Scientist: The target is a DUF6231 family protein from Plasticicumulans sp., possibly just one domain of it. Its sequence is MPISPIDLPAGACGPFANECSDWLRACAPGRLLLLGDAGGLTLPPGTEVDARADASALAADARYDAVLIRGLPELLDRRAGAALLARARDRLAPECLAVLPRPCWDEGAVLGLGYTLRARAPAALLGHFAIASYKSVPDWFNSKFWAHPERWQP

The starting design, an 83-residue minibinder, is SLKERLKKVVEKIEEVLESLKGLSKEDKEDIIAFKNRVIQAIAQFIDKLSYEQLIEVMKEIAKLYLPEKYAKIIIEVLDSFLQ

A model of the two together, with the target as the first chain:
Amino acid sequence: MPISPIDLPAGACGPFANECSDWLRACAPGRLLLLGDAGGLTLPPGTEVDARADASALAADARYDAVLIRGLPELLDRRAGAALLARARDRLAPECLAVLPRPCWDEGAVLGLGYTLRARAPAALLGHFAIASYKSVPDWFNSKFWAHPERWQP
Amino acid sequence: SLKERLKKVVEKIEEVLESLKGLSKEDKEDIIAFKNRVIQAIAQFIDKLSYEQLIEVMKEIAKLYLPEKYAKIIIEVLDSFLQ
């Protein structure tokens, strides 16, 4: 990525409260899912917040305008965290922001899940997904080995 | 070119995946998800990342989506493209 995320000083990692508040203000979601730590957040007027300690009780068809994920124990396990981040990206909201603790998470893992880096700090990464960032699969990627992956069945 | 280098990587990965035997239904679903994520990552990042960075992203995708035994195989293949 030619655009670098914002580098924050060592002591500024209180898990990105200002950066999360800025995103919330810009996004101005009607319905926000807040998973985990709400500390230090400034919520926009008019946002309906569904605040939860974890995702376990979410209905299978739950939908939000934005999801903010921070301070969850699942984020200390790469596999559990990846499942949560994929669920948020694919099913929960078109705008997702997640505070991802280091060293469990590195920049490659964030990008591998389709999130981009919005900010970096010594203790954590701030990953962002917006559905507007999705791109069509390039036509040149249509080799017989990879063509029409939707047609491949177990 | 970057496009041609990535096509070779993807073709090698597909060749290796097609050679796997004894796959469960869950394994096959994991492989489909892995391939879909790789395609989307290339589409998302081809104009933003170097070849080496894209290979590293693919290694992370393998760790995230594939059972460990298959992820190790794919990572070894991807490492060969970084030599």

What is the site like?

Colleague: It spans helices, strand residues and loops, with a mix of charged and hydrophobic side chains. Every structure and outcome here is an in silico prediction, based on how a model rates the interface, and none is measured.

Scientist: Each step changes the parent sequence, meaning the best design so far. The first is R37T/Q40W, in binder helix 2. What happens?

Colleague: The start has no reliable placement, so neither old residue has known contacts. Predicted binding is improved, and both swaps are kept. Thr37 hydrogen-bonds to target Arg89 and rests on Leu113. Trp40 lies against target Arg89, Phe129, Ile131 and Tyr134 and hydrogen-bonds to Asp90. Removing a positive charge near Arg89 could help, as could burying a large ring; this step cannot separate them.

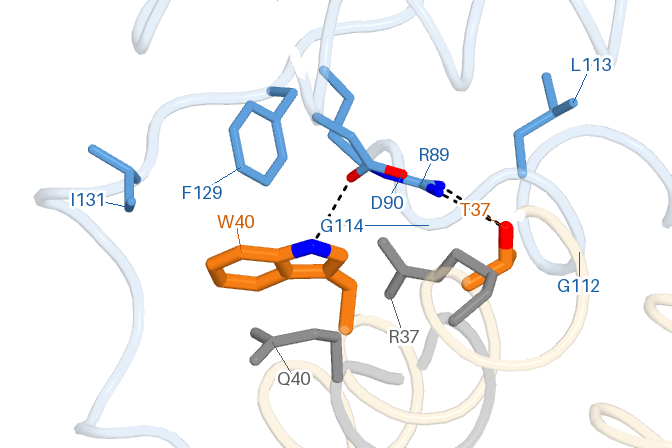
R37T/Q40W near target Arg89, Asp90, Leu113 and Phe129, with old side chains gray, new ones orange and target residues blue. The close-ups each come from a single predicted structure, whose polar contacts are dashed; the description keeps to bonds found in a majority of the models.

Scientist: What about L64Y? Leu64, in helix 3, touches target Arg78, Ala82, Trp105, Gly112 and Leu113.

Colleague: It underperforms in silico and is dropped. The model no longer places the binder with confidence, perhaps because the ring is too bulky for that space.

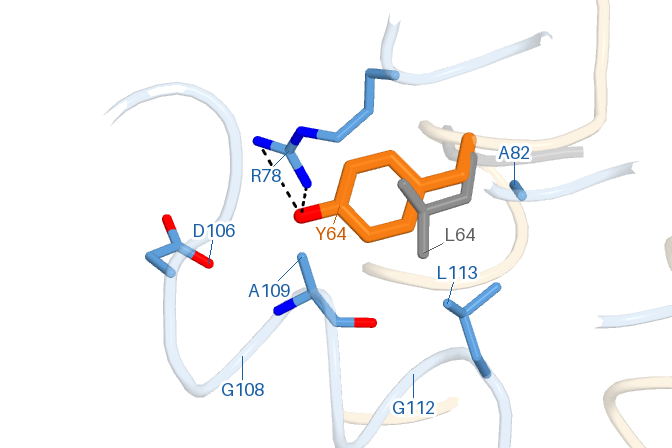
L64Y beside target Arg78, Ala82 and Gly112.

Scientist: And L64I, replacing the same leucine?

Colleague: Predicted binding is essentially unchanged, so leucine stays. Ile64 touches target Ala109 and Gly112, while binder Tyr65 shifts its hydrogen bond from the backbone of target Ala82 to that of Leu113. A similarly sized hydrophobic residue seems tolerated.

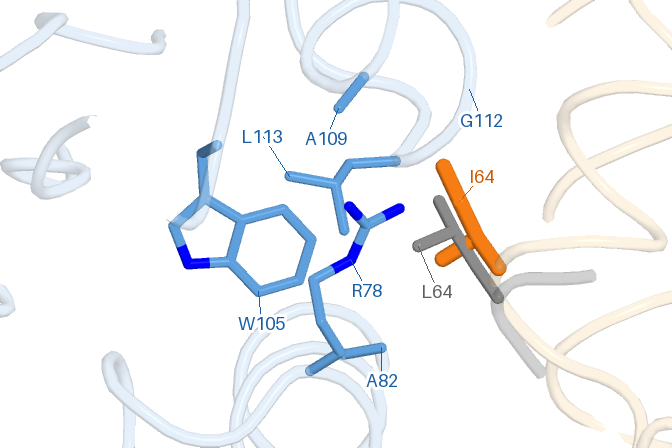
L64I beside target Ala109, Gly112 and Leu113.

Scientist: Next is A33W/T37Q, in helix 2. Ala33 grazes target Ala86 and Arg89, and Thr37 holds Arg89 and Leu113.

Colleague: That design is far less likely to bind, by the model, and is discarded. It has no dependable pose. Both swaps add bulk near Arg89, so either might crowd the helix away.

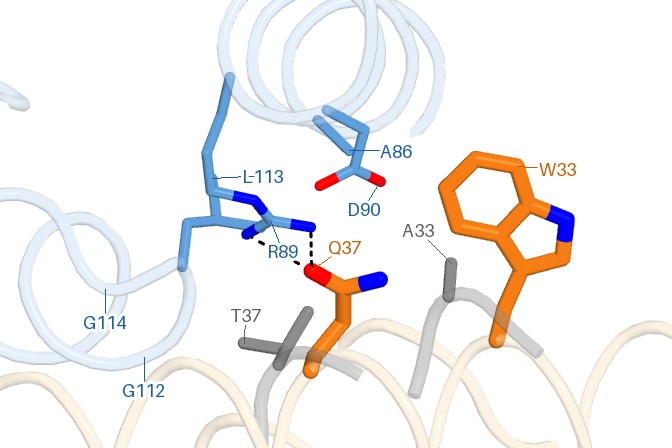
A33W/T37Q near target Ala86, Arg89 and Leu113.

Scientist: How does K3E fare? Lys3, in helix 1, leans on target Trp140.

Colleague: It performs about equally in silico and is not kept. Glu3 only brushes target Pro138 and Trp140, and binder Gln44 loses a hydrogen bond to target Tyr134. Charge at position 3 appears to matter little.

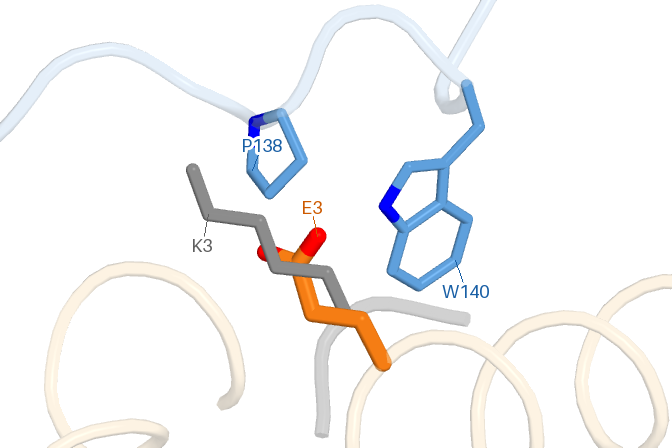
K3E beside target Pro138 and Trp140.

Scientist: Now V57W. Val57, in helix 3, just reaches target Leu111.

Colleague: Predicted binding is reduced, and valine stays. The placement becomes uncertain, so a light contact may not mean there is room for a ring.

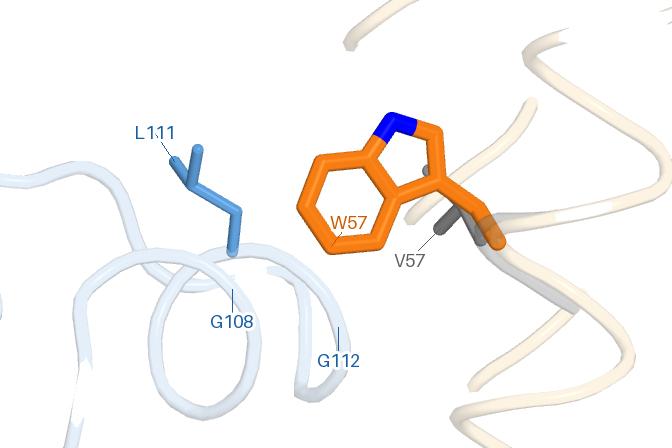
V57W near target Gly108, Leu111 and Gly112.

Scientist: And V57Y, at that same valine beside Leu111?

Colleague: It underperforms badly in silico, again without a trustworthy pose, and is dropped. Bulk could account for both aromatic swaps, though nothing in the contacts explains why the smaller tyrosine does worse.

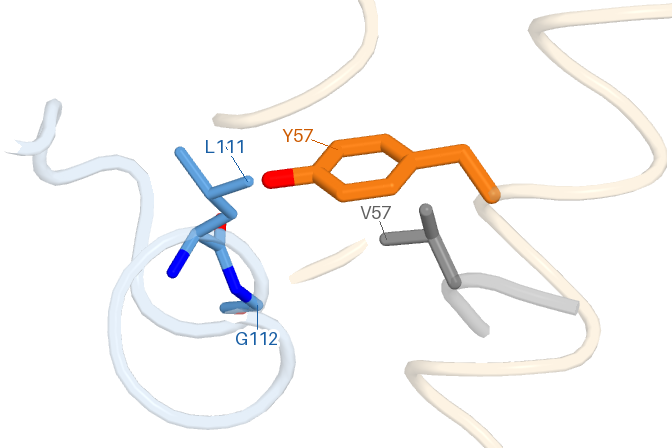
V57Y near target Leu111 and Gly112.

Scientist: Then comes E14R/E29S. Glu14, in helix 1, lies against target Lys144 and Phe145. Glu29, in helix 2, forms a salt bridge with target Arg91.

Colleague: By the model, this is less likely to bind, so both glutamates remain. No convincing complex emerges. Each swap removes a negative charge beside a positive target residue, and either loss could be responsible.

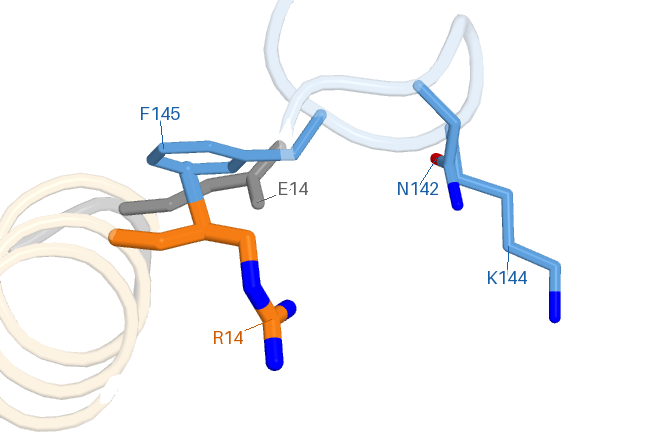
E14R near target Asn142, Lys144 and Phe145.

Scientist: What of K35L/T37R, in helix 2? Lys35 hydrogen-bonds to the backbone of target Lys144 and touches Phe145. Thr37 still meets Arg89 and Leu113.

Colleague: Predicted binding is sharply reduced, the pose is unresolved, and the pair is discarded. Leucine cannot make lysine's side-chain hydrogen bond, and arginine returns a long, positive side chain to the vicinity of Arg89. Either could do the damage.

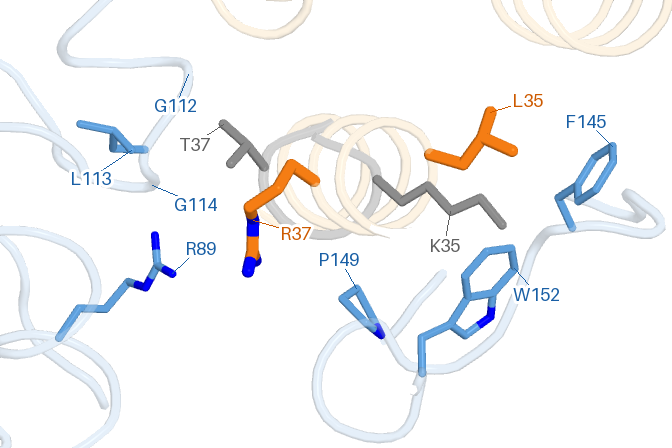
K35L/T37R near target Arg89, Leu113 and Phe145.

Scientist: The next step is F45Y. Phe45, in helix 2, sits against target Leu111.

Colleague: It outperforms the parent sequence in silico and is carried forward. Tyr45 keeps the Leu111 contact and hydrogen-bonds to the backbone of target Tyr115, while binder Gln44 gains a bond to the backbone of target Gly114. The added hydroxyl probably supplies a polar anchor without disturbing the ring's packing.

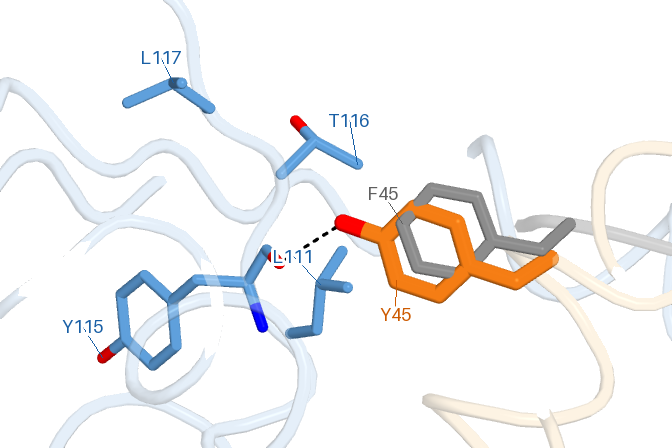
F45Y beside target Leu111, Tyr115 and Thr116.

Scientist: How about K3E/Q44R? Lys3 now skims target Pro138 and Trp140. Gln44, in helix 2, has that Gly114 bond and nestles against Gly114, Tyr115 and Thr116.

Colleague: Predicted binding is reduced, and neither swap is kept. Glu3 makes the same faint contacts. Arg44 touches target Thr116 and Tyr134 but lacks the Gly114 bond, and binder Tyr45 loses its bond to Tyr115. Since K3E alone was neutral earlier, the longer arginine is the likelier cause.

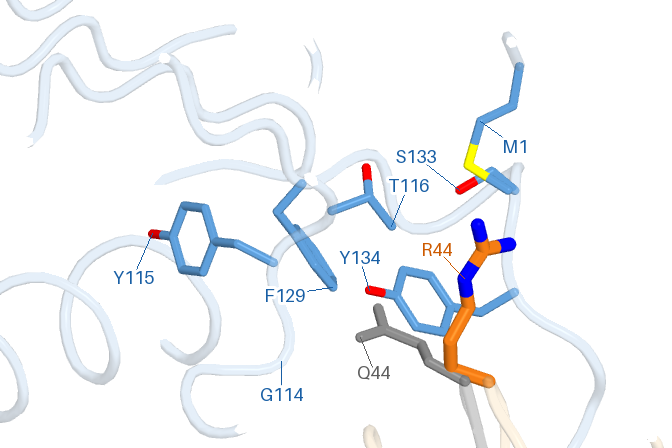
Q44R near target Gly114, Tyr115, Thr116 and Tyr134.

Scientist: Next, K3L/L64N. Lys3 has those same light contacts, and Leu64 rests on target Arg78, Ala82 and Gly112.

Colleague: This design is far more likely to bind, by the model, and becomes the parent sequence. Leu3 settles on target Pro138. Asn64 touches target Ala82 and hydrogen-bonds to Arg78 and the backbones of Ala109 and Gly112, while its own backbone bonds to Arg79. Binder Glu60 gains a salt bridge with target Arg78, though it also nears the like-charged Asp106. A compact amide plausibly satisfies polar groups that leucine and isoleucine cannot, without tyrosine's bulk. Still, the two swaps arrive together.

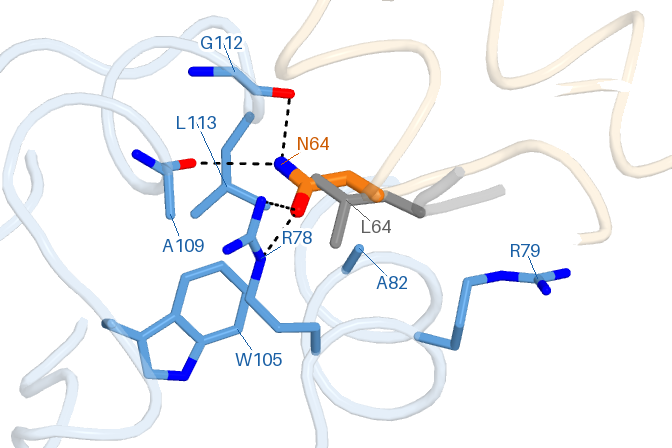
L64N among target Arg78, Arg79, Ala109 and Gly112.

Scientist: What does K7F/V10Y do? In helix 1, Lys7 lies on target Trp140, and Val10 on Phe141 and Trp146.

Colleague: It underperforms in silico and is dropped. Phe7 still meets Trp140, but Tyr10 trades Trp146 for Phe145. Binder Lys35 and Val38 also lose contact with Trp146, although Trp40 gains it. The extra bulk may disrupt an already close fit against this aromatic patch.

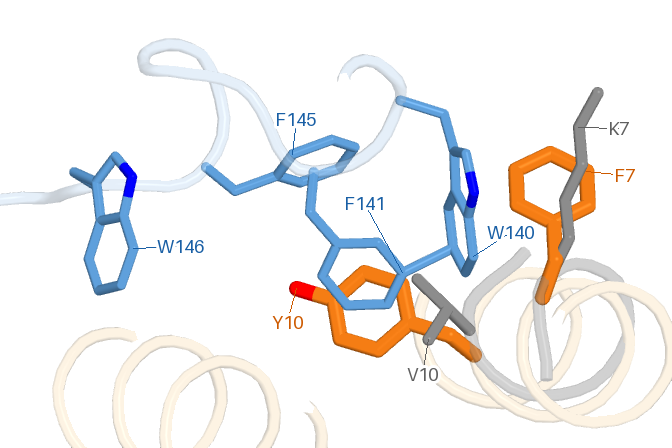
K7F/V10Y beside target Trp140, Phe141, Phe145 and Trp146.

Scientist: And L3E, where Leu3 touches target Pro138?

Colleague: Predicted binding is about the same, so Leu3 stays. Glu3 makes only glancing contact with target Pro138 and Trp140. Leucine looks dispensable, which points to Asn64 as the main source of the earlier gain.

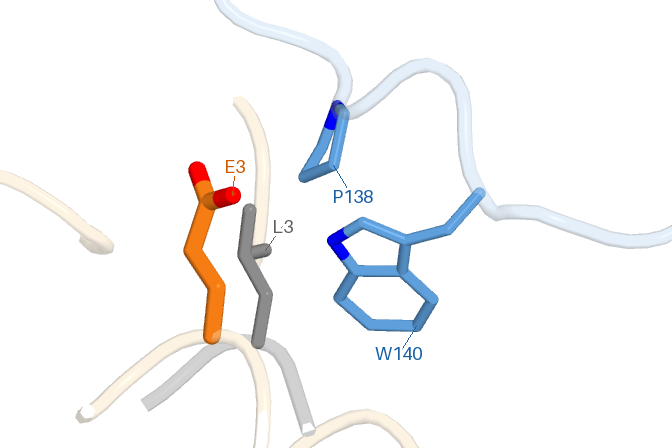
L3E beside target Pro138 and Trp140.

Scientist: What about E68H? Glu68, in helix 4, is at the fringe of target Arg79.

Colleague: By the model, it is about as likely to bind, and it is not adopted. His68 has no persistent target contact, so this position is probably peripheral.

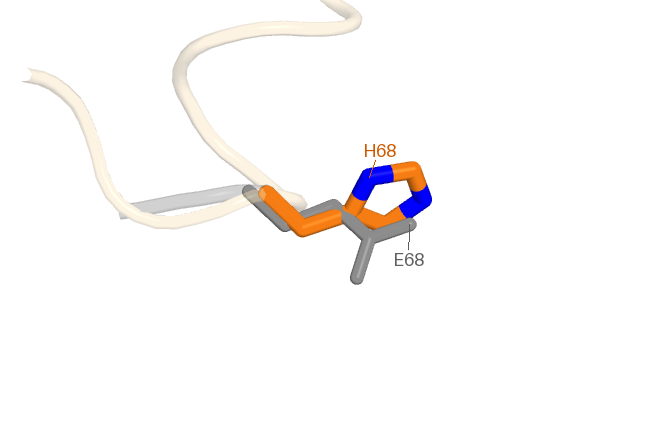
E68H, with no target residue close enough to be drawn.

Scientist: Now W40Q. Trp40 covers target Arg89, Phe129, Ile131 and Tyr134 and hydrogen-bonds to Asp90.

Colleague: Predicted binding is virtually unchanged, and the parent sequence stands. Gln40 still touches Arg89 and Tyr134, and hydrogen-bonds to the latter. The large ring appears unnecessary in this background. That hints that Thr37 drove the first gain, though its swap is never tested alone.

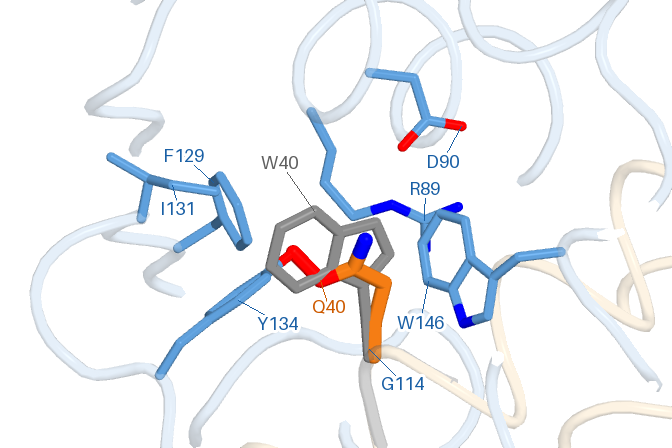
W40Q near target Arg89, Asp90, Phe129 and Tyr134.

Scientist: Which design is best overall?

Colleague: The one carrying K3L/R37T/Q40W/F45Y/L64N. It far outperforms the start in silico and has a confidently modelled interface. Its sequence is SLLERLKKVVEKIEEVLESLKGLSKEDKEDIIAFKNTVIWAIAQYIDKLSYEQLIEVMKEIAKNYLPEKYAKIIIEVLDSFLQ

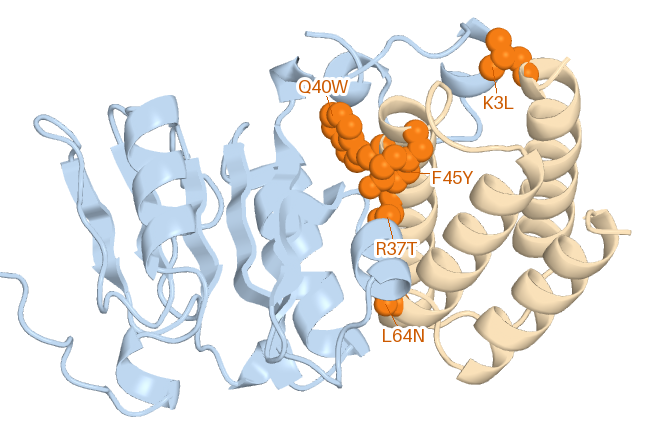
The whole final complex, with the target pale blue, the binder pale orange and side chains that differ from the start as orange spheres.

Scientist: So what does this target want from a binder?

Colleague: The predictions favor compact polar residues at two binder positions: asparagine at 64, between target Arg78 and the backbones of Ala109 and Gly112, and probably threonine at 37, beside target Arg89. At 45 they favor tyrosine, which both packs and hydrogen-bonds. Binder Val10, Val38, Ile39 and Ile42 provide modest hydrophobic side chains for the patch around target Phe141 and Trp146, while binder Asp30 and Glu60 pair with target Arg79 and Arg78. Positions 3, 40 and 68 tolerate the alternatives tried.

The predictions disfavor aromatic rings at 57 and 64. With less certainty, because those swaps come in pairs, they also argue against arginine at 44, extra bulk at 7, 10, 33 or 37, and giving up Glu14, Glu29 or Lys35.